Designing a minibinder against a DUF1493 protein

The target is a DUF1493 domain-containing protein from Burkholderiaceae, and the binder is a helical chain of 94 residues.

Target sequence: MDKLWPEVEAFVRKEAGVSARKLITPLTSLEDDLDITGDDAGEFMVRFFEHFRIEVGDYDFNRYFLTEGSGVALLFTMFSKKRRESLKRVPLTVGMLVNAVRLKRWDSSQIELLHDT

Starting binder: GYKNSPEENEAMAVYLARFDRLLDLLYEKKMAYLYELLERGEDPDDVNAEIIRYRRAYRRARKLFSILKEAYKNGEISYEQALAFMFYIRKLLQ

A model of the two together, with the target as the first chain:
């Protein structure tokens, strides 16, 4: 655990553009706290799986992130907090990223269960 | 759908063109400032983090602006909604 955290934290800070002064914890949410959503989340996760050599497993983008459309609905989703909250998915946290690195594959039930501890 | 008046459409065309230039200006000024900080040796890890964050915000603003222009053209949003969305898109680059 201790060796994995610094590597994952450094990856997140670099890829998400997070100041060294901002606290990142296992509960930090990629979408809610780091504003990584839509197409940005897709690119982030591809780089994450490649960097740490993680098998994709049962990873399902739509379980964690809102899919960006190309129509007017995206305007209302991005600028209405009430609408974003009504469409909220399972949070993907930095702790879950550490779990995926440890397991070397995305197994959503294990990743999400270990996150709660 | 919305049936925007010819007067609204003429005004909107001006606002859209001005907003397009504003997004470029905001991005260029922000990047010039951040690269100046890097040149002076200002905390490079934090400056690079802000460069990454701002580029992401700019890409998102540009995608939303593109959608806004098409939505107005197609009558999917009103004149007033288009003005409001441009205001909110600008705030992404604050």
């Amino acid at each position: 655990m201790d060796k994995l955290w610094p590597e994952v934290e450094a990856f997140v800070r670099k890829e998400a553009g997070v100041s060294a002064r901002k606290l990142i914890t296992p509960l930090t949410s990629l979408e809610d706290d780091l504003d990584i959503t839509g197409d940005d989340a897709g690119e982030f996760m591809v780089r994450f799986f490649e960097h740490f050599r993680i098998e994709v497993g049962d990873y399902d983008f739509n379980r964690y992130f809102l899919t960006e459309g190309s129509g007017v609905a995206l305007l209302f989703t991005m600028f209405s907090k009430k609408r974003r909250e009504s469409l909220k998915r399972v949070p993907l946290t930095v702790g879950m990223l550490v779990n995926a690195v440890r397991l070397k594959r995305w197994d959503s039930s294990q990743i999400e269960l270990l996150h709660d501890t | 759908g919305y049936k925007n008046s010819p007067e609204e459409n003429e005004a909107m065309a001006v606002y859209l063109a001005r907003f397009d230039r504003l997004l470029d200006l905001l991005y260029e000024k922000k990047m010039a400032y951040l690269y100046e900080l890097l040149e002076r040796g200002e905390d490079p890890d934090d400056v690079n983090a802000e460069i990454i964050r701002y580029r992401r915000a700019y890409r998102r603003a540009r995608k939303l602006f593109s959608i806004l222009k098409e939505a107005y053209k197609n009558g999917e949003i009103s004149y007033e909604q288009a003005l409001a969305f441009m205001f909110y898109i600008r705030k992404l680059l604050q």

The target's site spans a stretch from Ala16 to Ala20, an acidic group (Asp35, Asp39, Asp40, Glu43, Glu68) and a hydrophobic patch (Val72, Leu74, Leu75, Phe76, Met78, Phe79). The binder's second helix runs along these regions, and its third lies against the patch. All structures and binding changes here are computed predictions, not experimental observations. Each step mutates the incumbent, the best binder so far.

1. If the starting binder acquires p.Lys63Arg, which way is binding predicted to move? Downward. Binder Lys63 forms salt bridges with target Asp39 and Glu68 and rests against Leu74, whereas arginine only grazes Asp39, Glu68 and Gly69. The charge is unchanged, so the larger, flatter tip may simply fit less well in this design.

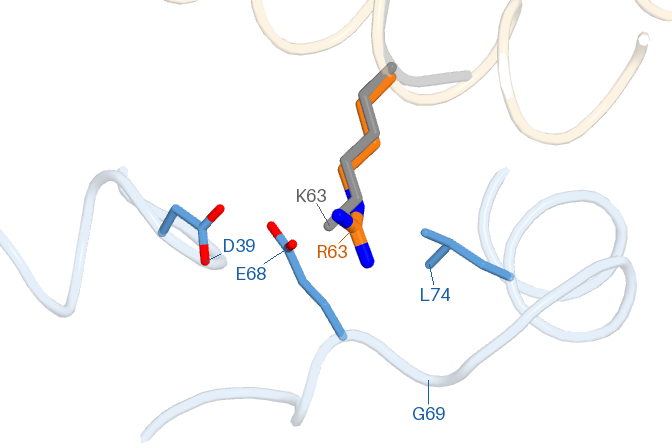
p.Lys63Arg near target Asp39, Glu68, Gly69 and Leu74, with the old side chain gray, the new one orange and target residues blue. Throughout, dashed lines are the polar contacts of just the one model drawn; the discussion ignores those that don't recur across predictions.

2. Do p.Val47Thr and p.Ile52Val cost any predicted binding? No, they gain some, and this variant becomes the incumbent. Binder position 47 has no lasting target contact before or after, and the smaller Val52 still sits against target Gly17. Binder Arg59 gains a salt bridge with target Glu43, which may help, but neither mutation can be credited alone.

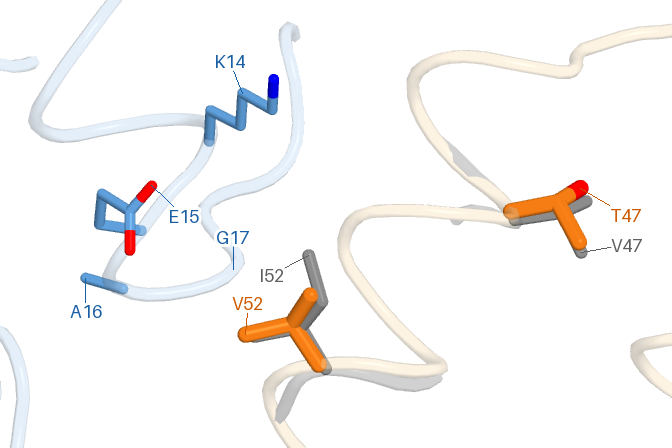
p.Ile52Val and p.Val47Thr, with target Lys14, Glu15, Ala16 and Gly17.

3. Good or bad for predicted binding: p.Arg60Ile with p.Ala71Glu? Very bad, and the binder can no longer be placed reliably. Binder Arg60 pairs with target Asp35 and Asp40, which isoleucine cannot do, while binder Ala71 touches target Val72, an unpromising neighbor for a charge. Either mutation could be responsible.

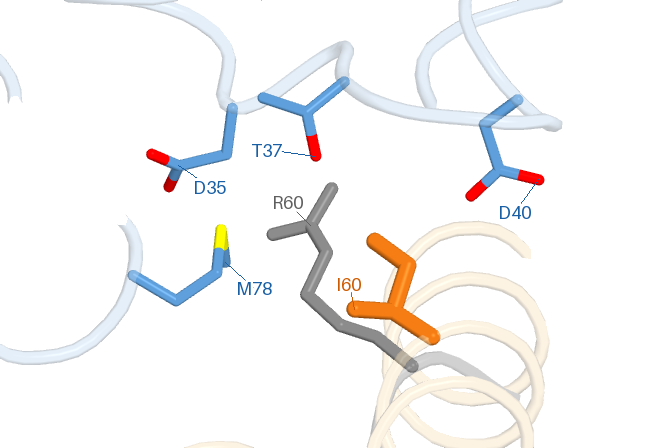
p.Arg60Ile near target Asp35, Thr37, Asp40 and Met78.

4. Is p.Ala49Trp with p.Lys63Asp a neutral change? No, it is predicted to be highly detrimental, leaving the binding arrangement uncertain. Binder Ala49 lies against target Gly17 and Val18, where tryptophan may lack room. Aspartate at 63 would also face target Asp39 and Glu68, plausibly turning attraction into repulsion.

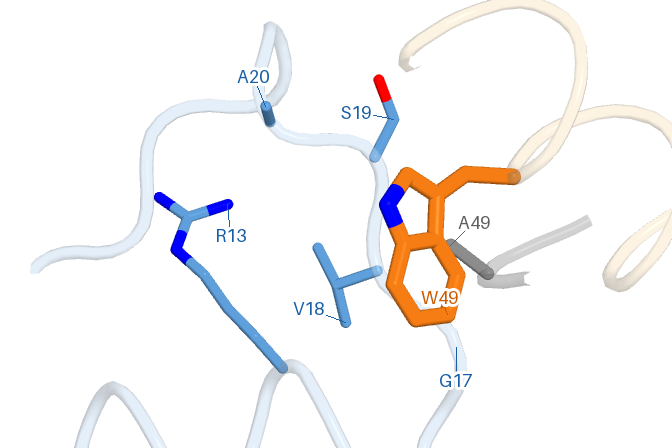
p.Ala49Trp near target Arg13, Gly17, Val18, Ser19 and Ala20.

5. Does p.Lys29Arg strengthen binding? No, predicted binding stays about the same, and the incumbent stands. Neither side chain at this position in the binder's first helix keeps contact with the target, so exchanging one positive residue for another presumably matters little.

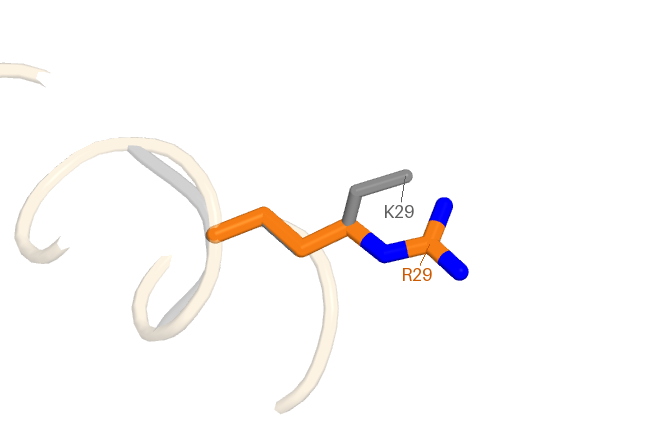
p.Lys29Arg, with no target residue near enough to draw.

6. Should p.Ile77Val be considered a downgrade? No, it is predicted to be a lateral move and is not adopted. This binder loop residue leans on target Phe76 either way, suggesting that isoleucine's extra carbon is dispensable.

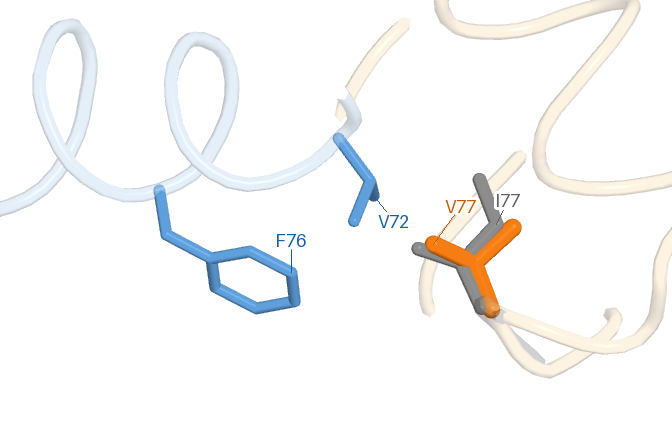
p.Ile77Val near target Val72 and Phe76.

7. If the incumbent acquires p.Asp46Thr and p.Lys63Asn, where is binding expected to go? Sharply downward. Binder Thr46 still touches target Ser19 but lacks aspartate's hydrogen bond to the Ala20 backbone. Short, neutral Asn63 only brushes target Asp39, giving up lysine's salt bridges and its hydrogen bond to the Gly69 backbone. Target Asp40 also switches its salt bridge from binder Arg60 to Arg56. The lost charge at 63 is a likely cause, though it is not isolated.

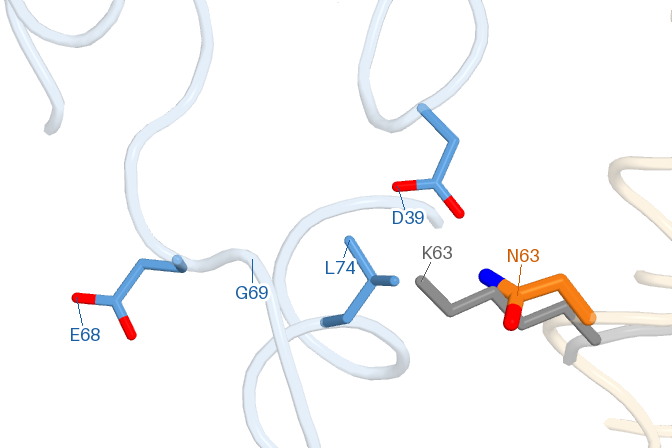
p.Lys63Asn near target Asp39, Glu68, Gly69 and Leu74.

8. Is there a cost to p.Lys63Arg with p.Leu92Ala? No, predicted binding holds, though the incumbent stays. This time binder Arg63 keeps the salt bridges to target Asp39 and Glu68, so its fit seems to depend on context. Binder Ala92 loses leucine's contact with target Phe79, while binder Asp45 and Arg53 newly reach target Ser19 and Gly17, respectively. Gains and losses may cancel.

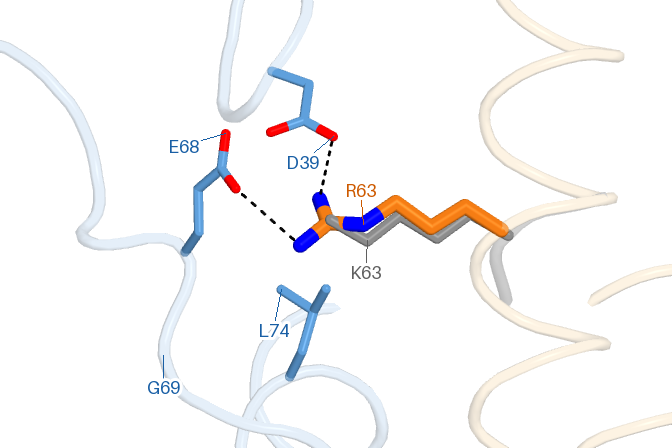
p.Lys63Arg near target Asp39, Glu68, Gly69 and Leu74.

9. Is p.Arg56Tyr with p.Arg60Ile good or bad for binding? Very bad, by prediction, with no dependable model of the complex. Binder Arg56 hydrogen-bonds to the backbone of target Ala16 and Leu34, and Arg60 pairs with target Asp35 and Asp40. Removing both arginines probably leaves this acidic surface short of positive charge and hydrogen-bond donors.

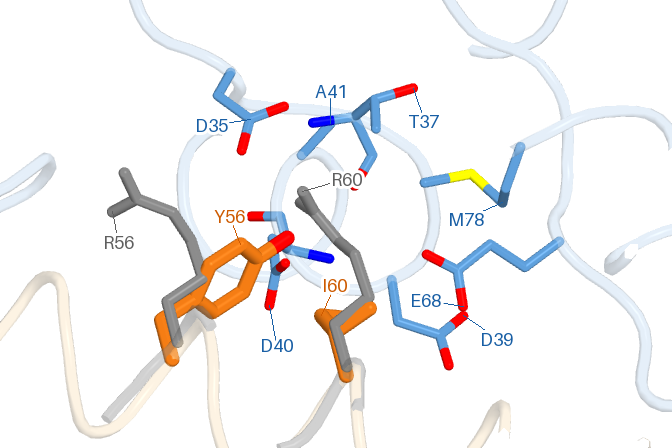
p.Arg56Tyr and p.Arg60Ile laid onto the earlier design's pose, near target Asp35, Asp39, Asp40, Glu68 and Met78.

10. Are p.Ala49Leu and p.Lys63Arg neutral together? No, they are predicted to do great harm, and the binder's position becomes uncertain. Arginine at 63 is less damaging in steps 1 and 8, so suspicion falls on leucine, which may crowd target Gly17 and Val18 where alanine fits.

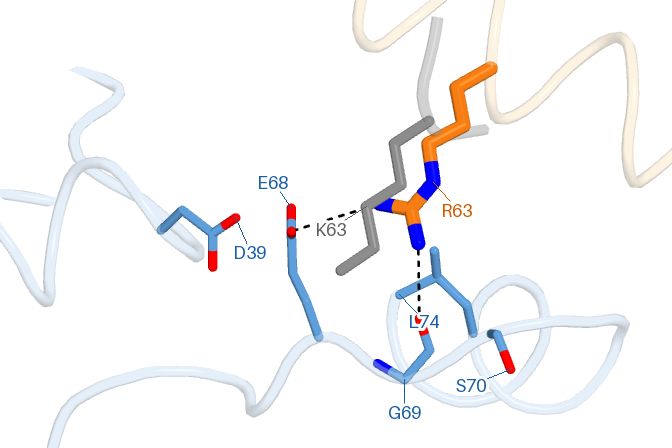
p.Lys63Arg near target Asp39, Glu68, Gly69, Ser70 and Leu74.

11. Do p.Arg59Asn and p.Ala71Val tighten binding? No, predicted binding gets much weaker. Binder Asn59 loses arginine's salt bridges to target Asp40 and Glu43. Binder Val71 adds contact with target Gly71 alongside Val72, but binder Lys63 lets go of target Gly69 and Leu74. Lost charge, a nudge from the bulkier valine, or both could explain the drop.

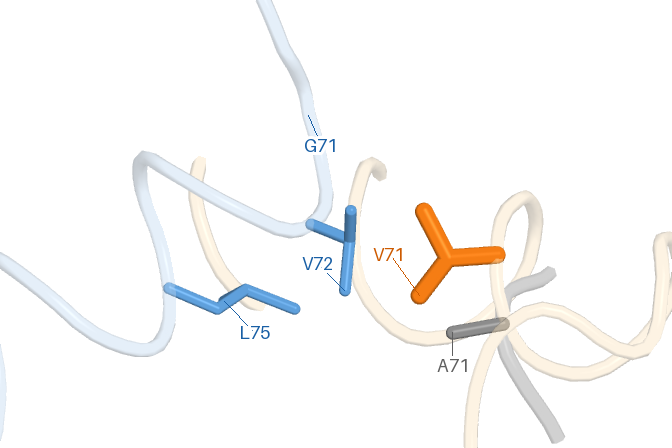
p.Ala71Val near target Gly71, Val72 and Leu75.

12. Is the variant with p.Ala49Thr and p.Leu68Phe a downgrade? Yes, a large predicted one, with no trustworthy placement on the target. Threonine brings a branched side chain against target Gly17 and Val18, and phenylalanine brings a rigid ring where binder Leu68 meets target Leu75. Either may disturb a close fit.

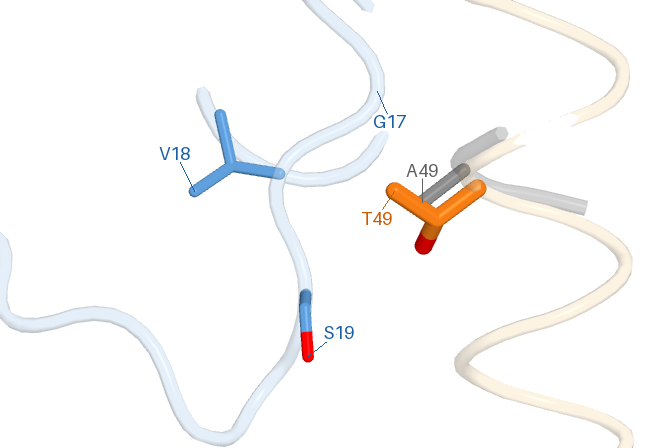
p.Ala49Thr near target Gly17, Val18 and Ser19.

13. With p.Arg60Asn and p.Leu68Ala, which way would binding move? Most likely far downward, and the modelled complex becomes unreliable. Asparagine can donate hydrogen bonds but lacks the charge and reach that binder Arg60 offers target Asp35 and Asp40. Alanine probably also leaves a gap beside target Leu75.

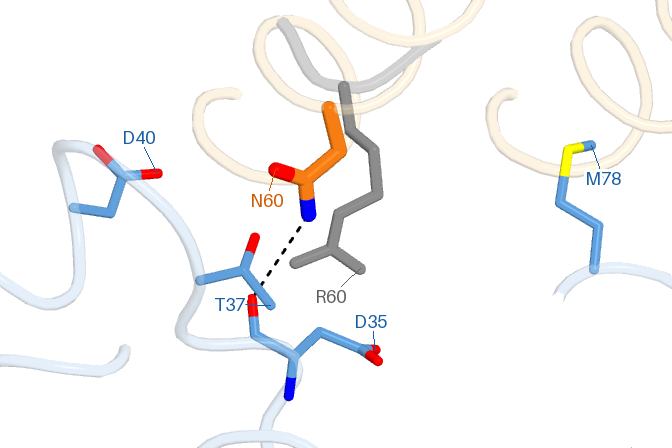
p.Arg60Asn near target Asp35, Thr37, Asp40 and Met78.

14. Do p.Ala49Tyr and p.Glu76His cost anything? Yes, much predicted binding is lost. Binder Tyr49 touches target Ser19 as well as Gly17 and Val18, while binder His76 loses glutamate's contact with target Val72. Binder Arg56 leaves target Ile36 and forms a salt bridge with Asp40. The ring may displace the helix, but the contacts do not settle the cause.

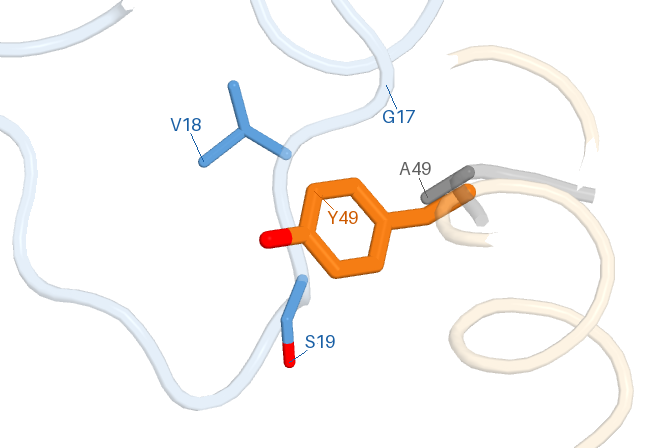
p.Ala49Tyr near target Gly17, Val18 and Ser19.

15. Good or bad for predicted binding: p.Asp46Glu? Good, and it joins the incumbent. Binder Asp46 touches target Ser19 and hydrogen-bonds to the Ala20 backbone, whereas glutamate hydrogen-bonds to Ser19 instead. Binder Asp45 also reaches Ser19, and binder Arg53 bonds to the target Gly17 backbone. The longer side chain, carrying the same charge, may let this end of the helix settle better.

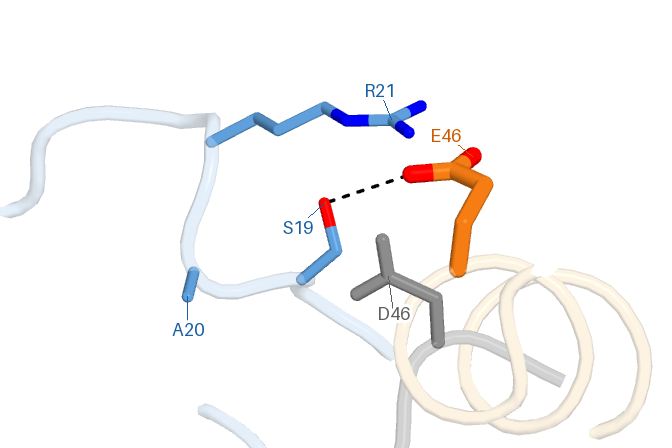
p.Asp46Glu near target Ser19, Ala20 and Arg21.

16. Is p.Ala49Met with p.Arg60Lys neutral for binding? No, it is predicted to be severely detrimental, and no convincing complex emerges. Methionine, though flexible, may crowd target Gly17, Val18 and Ser19. Lysine keeps the charge but lacks the broad, forked tip with which binder Arg60 spans target Asp35 and Asp40. Their effects cannot be separated.

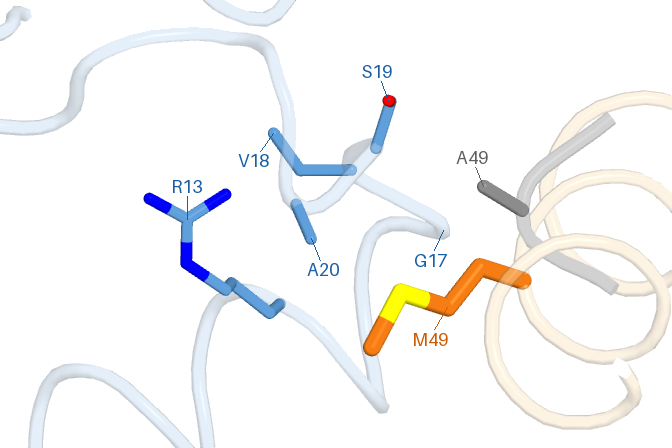
p.Ala49Met near target Arg13, Gly17, Val18, Ser19 and Ala20.

17. Do p.Lys63Leu and p.Ile67Phe strengthen binding? No, it is predicted to weaken greatly. Binder Leu63 scarcely reaches target Asp39 and cannot form salt bridges. Binder Phe67 keeps target Leu74 and Leu75 and trades Ser70 for Gly71, while binder Ala71 loses target Val72. A hydrophobic residue facing acids is the likelier problem, though the ring may contribute.

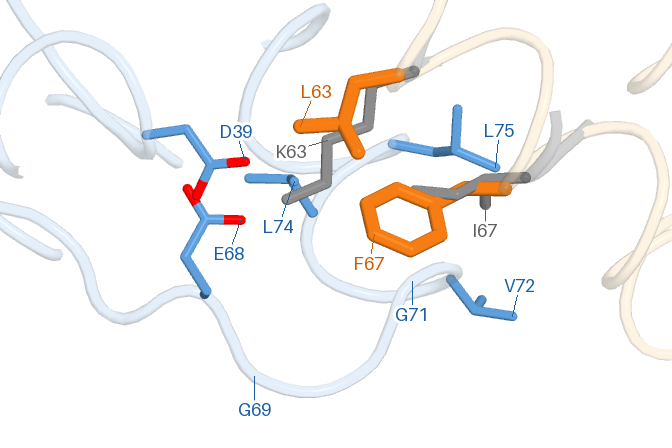
p.Ile67Phe and p.Lys63Leu near target Asp39, Glu68, Gly69, Gly71, Leu74 and Leu75.

18. Should p.Glu10Ala with p.Tyr88Lys count as a downgrade? No, it is a predicted upgrade and becomes the incumbent. Binder position 10 makes no persistent target contact in either form, and Lys88 lies against target Phe79 as tyrosine does. Binder Arg56 gains a salt bridge with target Asp35. Both mutations make the binder more positive, which may suit the acidic site, but neither is tested alone.

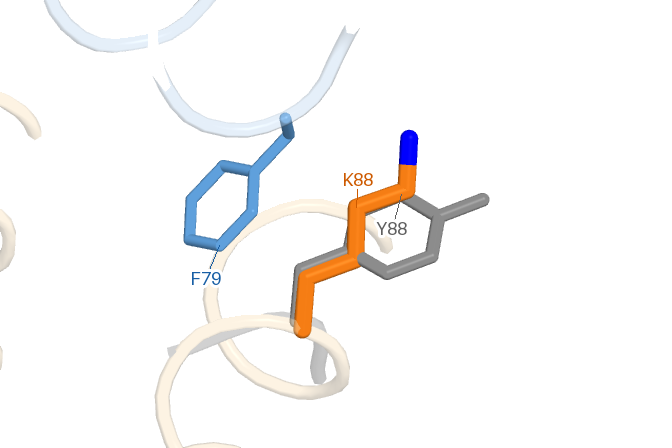
p.Tyr88Lys beside target Phe79.

19. If the incumbent acquires p.Arg56His and p.Gln81Trp, where does predicted binding go? Far downward. Binder His56 hydrogen-bonds to target Asp40 and the Glu15 backbone, but gives up arginine's bonds to Ala16 and Leu34 and its salt bridge with Asp35. Binder Trp81 presses on target Phe76, which glutamine only skims. That added packing apparently cannot offset the loss of arginine, although the mutations are not separated.

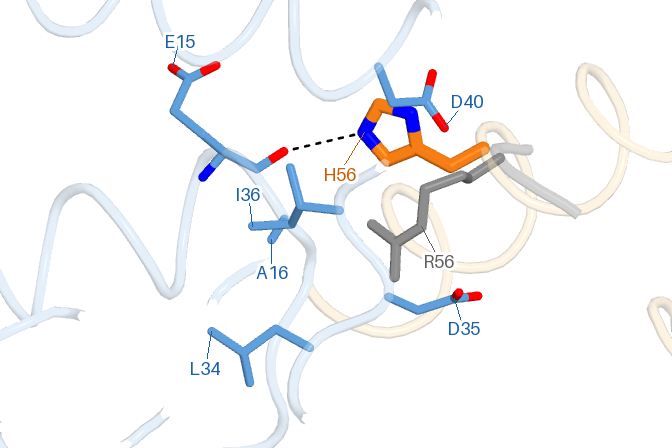
p.Arg56His near target Glu15, Ala16, Leu34, Asp35, Ile36 and Asp40.

The best design is the incumbent from step 18, carrying p.Glu10Ala, p.Asp46Glu, p.Val47Thr, p.Ile52Val and p.Tyr88Lys. It is predicted to bind far better than the starting binder, with a confidently modelled interface.

Final binder: GYKNSPEENAAMAVYLARFDRLLDLLYEKKMAYLYELLERGEDPDETNAEIVRYRRAYRRARKLFSILKEAYKNGEISYEQALAFMFKIRKLLQ

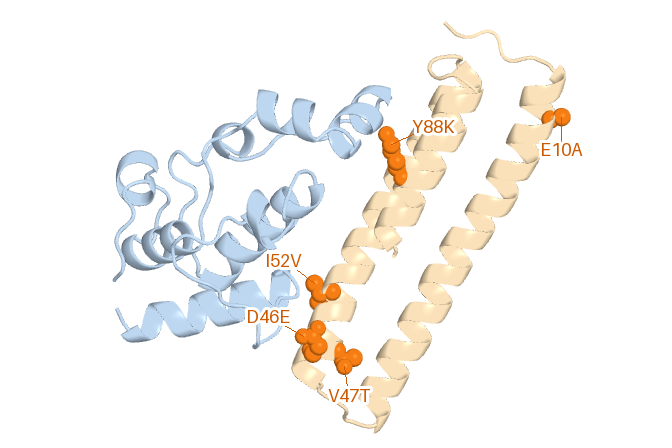
The final complex, with the target pale blue, the binder pale orange and side chains that differ from the start as orange spheres.

What does this target want from a binder? The predictions favor long, positive side chains along the second helix: Arg56, Arg59, Arg60 and Lys63, facing target Asp35, Asp39, Asp40, Glu43 and Glu68. Beside target Gly17 to Ala20, they favor a small Ala49, with Glu46 hydrogen-bonding to target Ser19. Binder Leu64, Ile67, Leu68, Ala71, Ile77, Phe85, Ile89 and Leu92 cover the hydrophobic patch, although 64, 85 and 89 are never varied. There is some latitude at binder positions 52, 77, 88 and 92.

The predictions argue against removing the positive charges, replacing Arg60 even with lysine, or adding bulk at binder positions 49, 67, 68 and 71. Those warnings come from paired mutations, so they rest on recurring patterns and chemistry more than on isolated effects.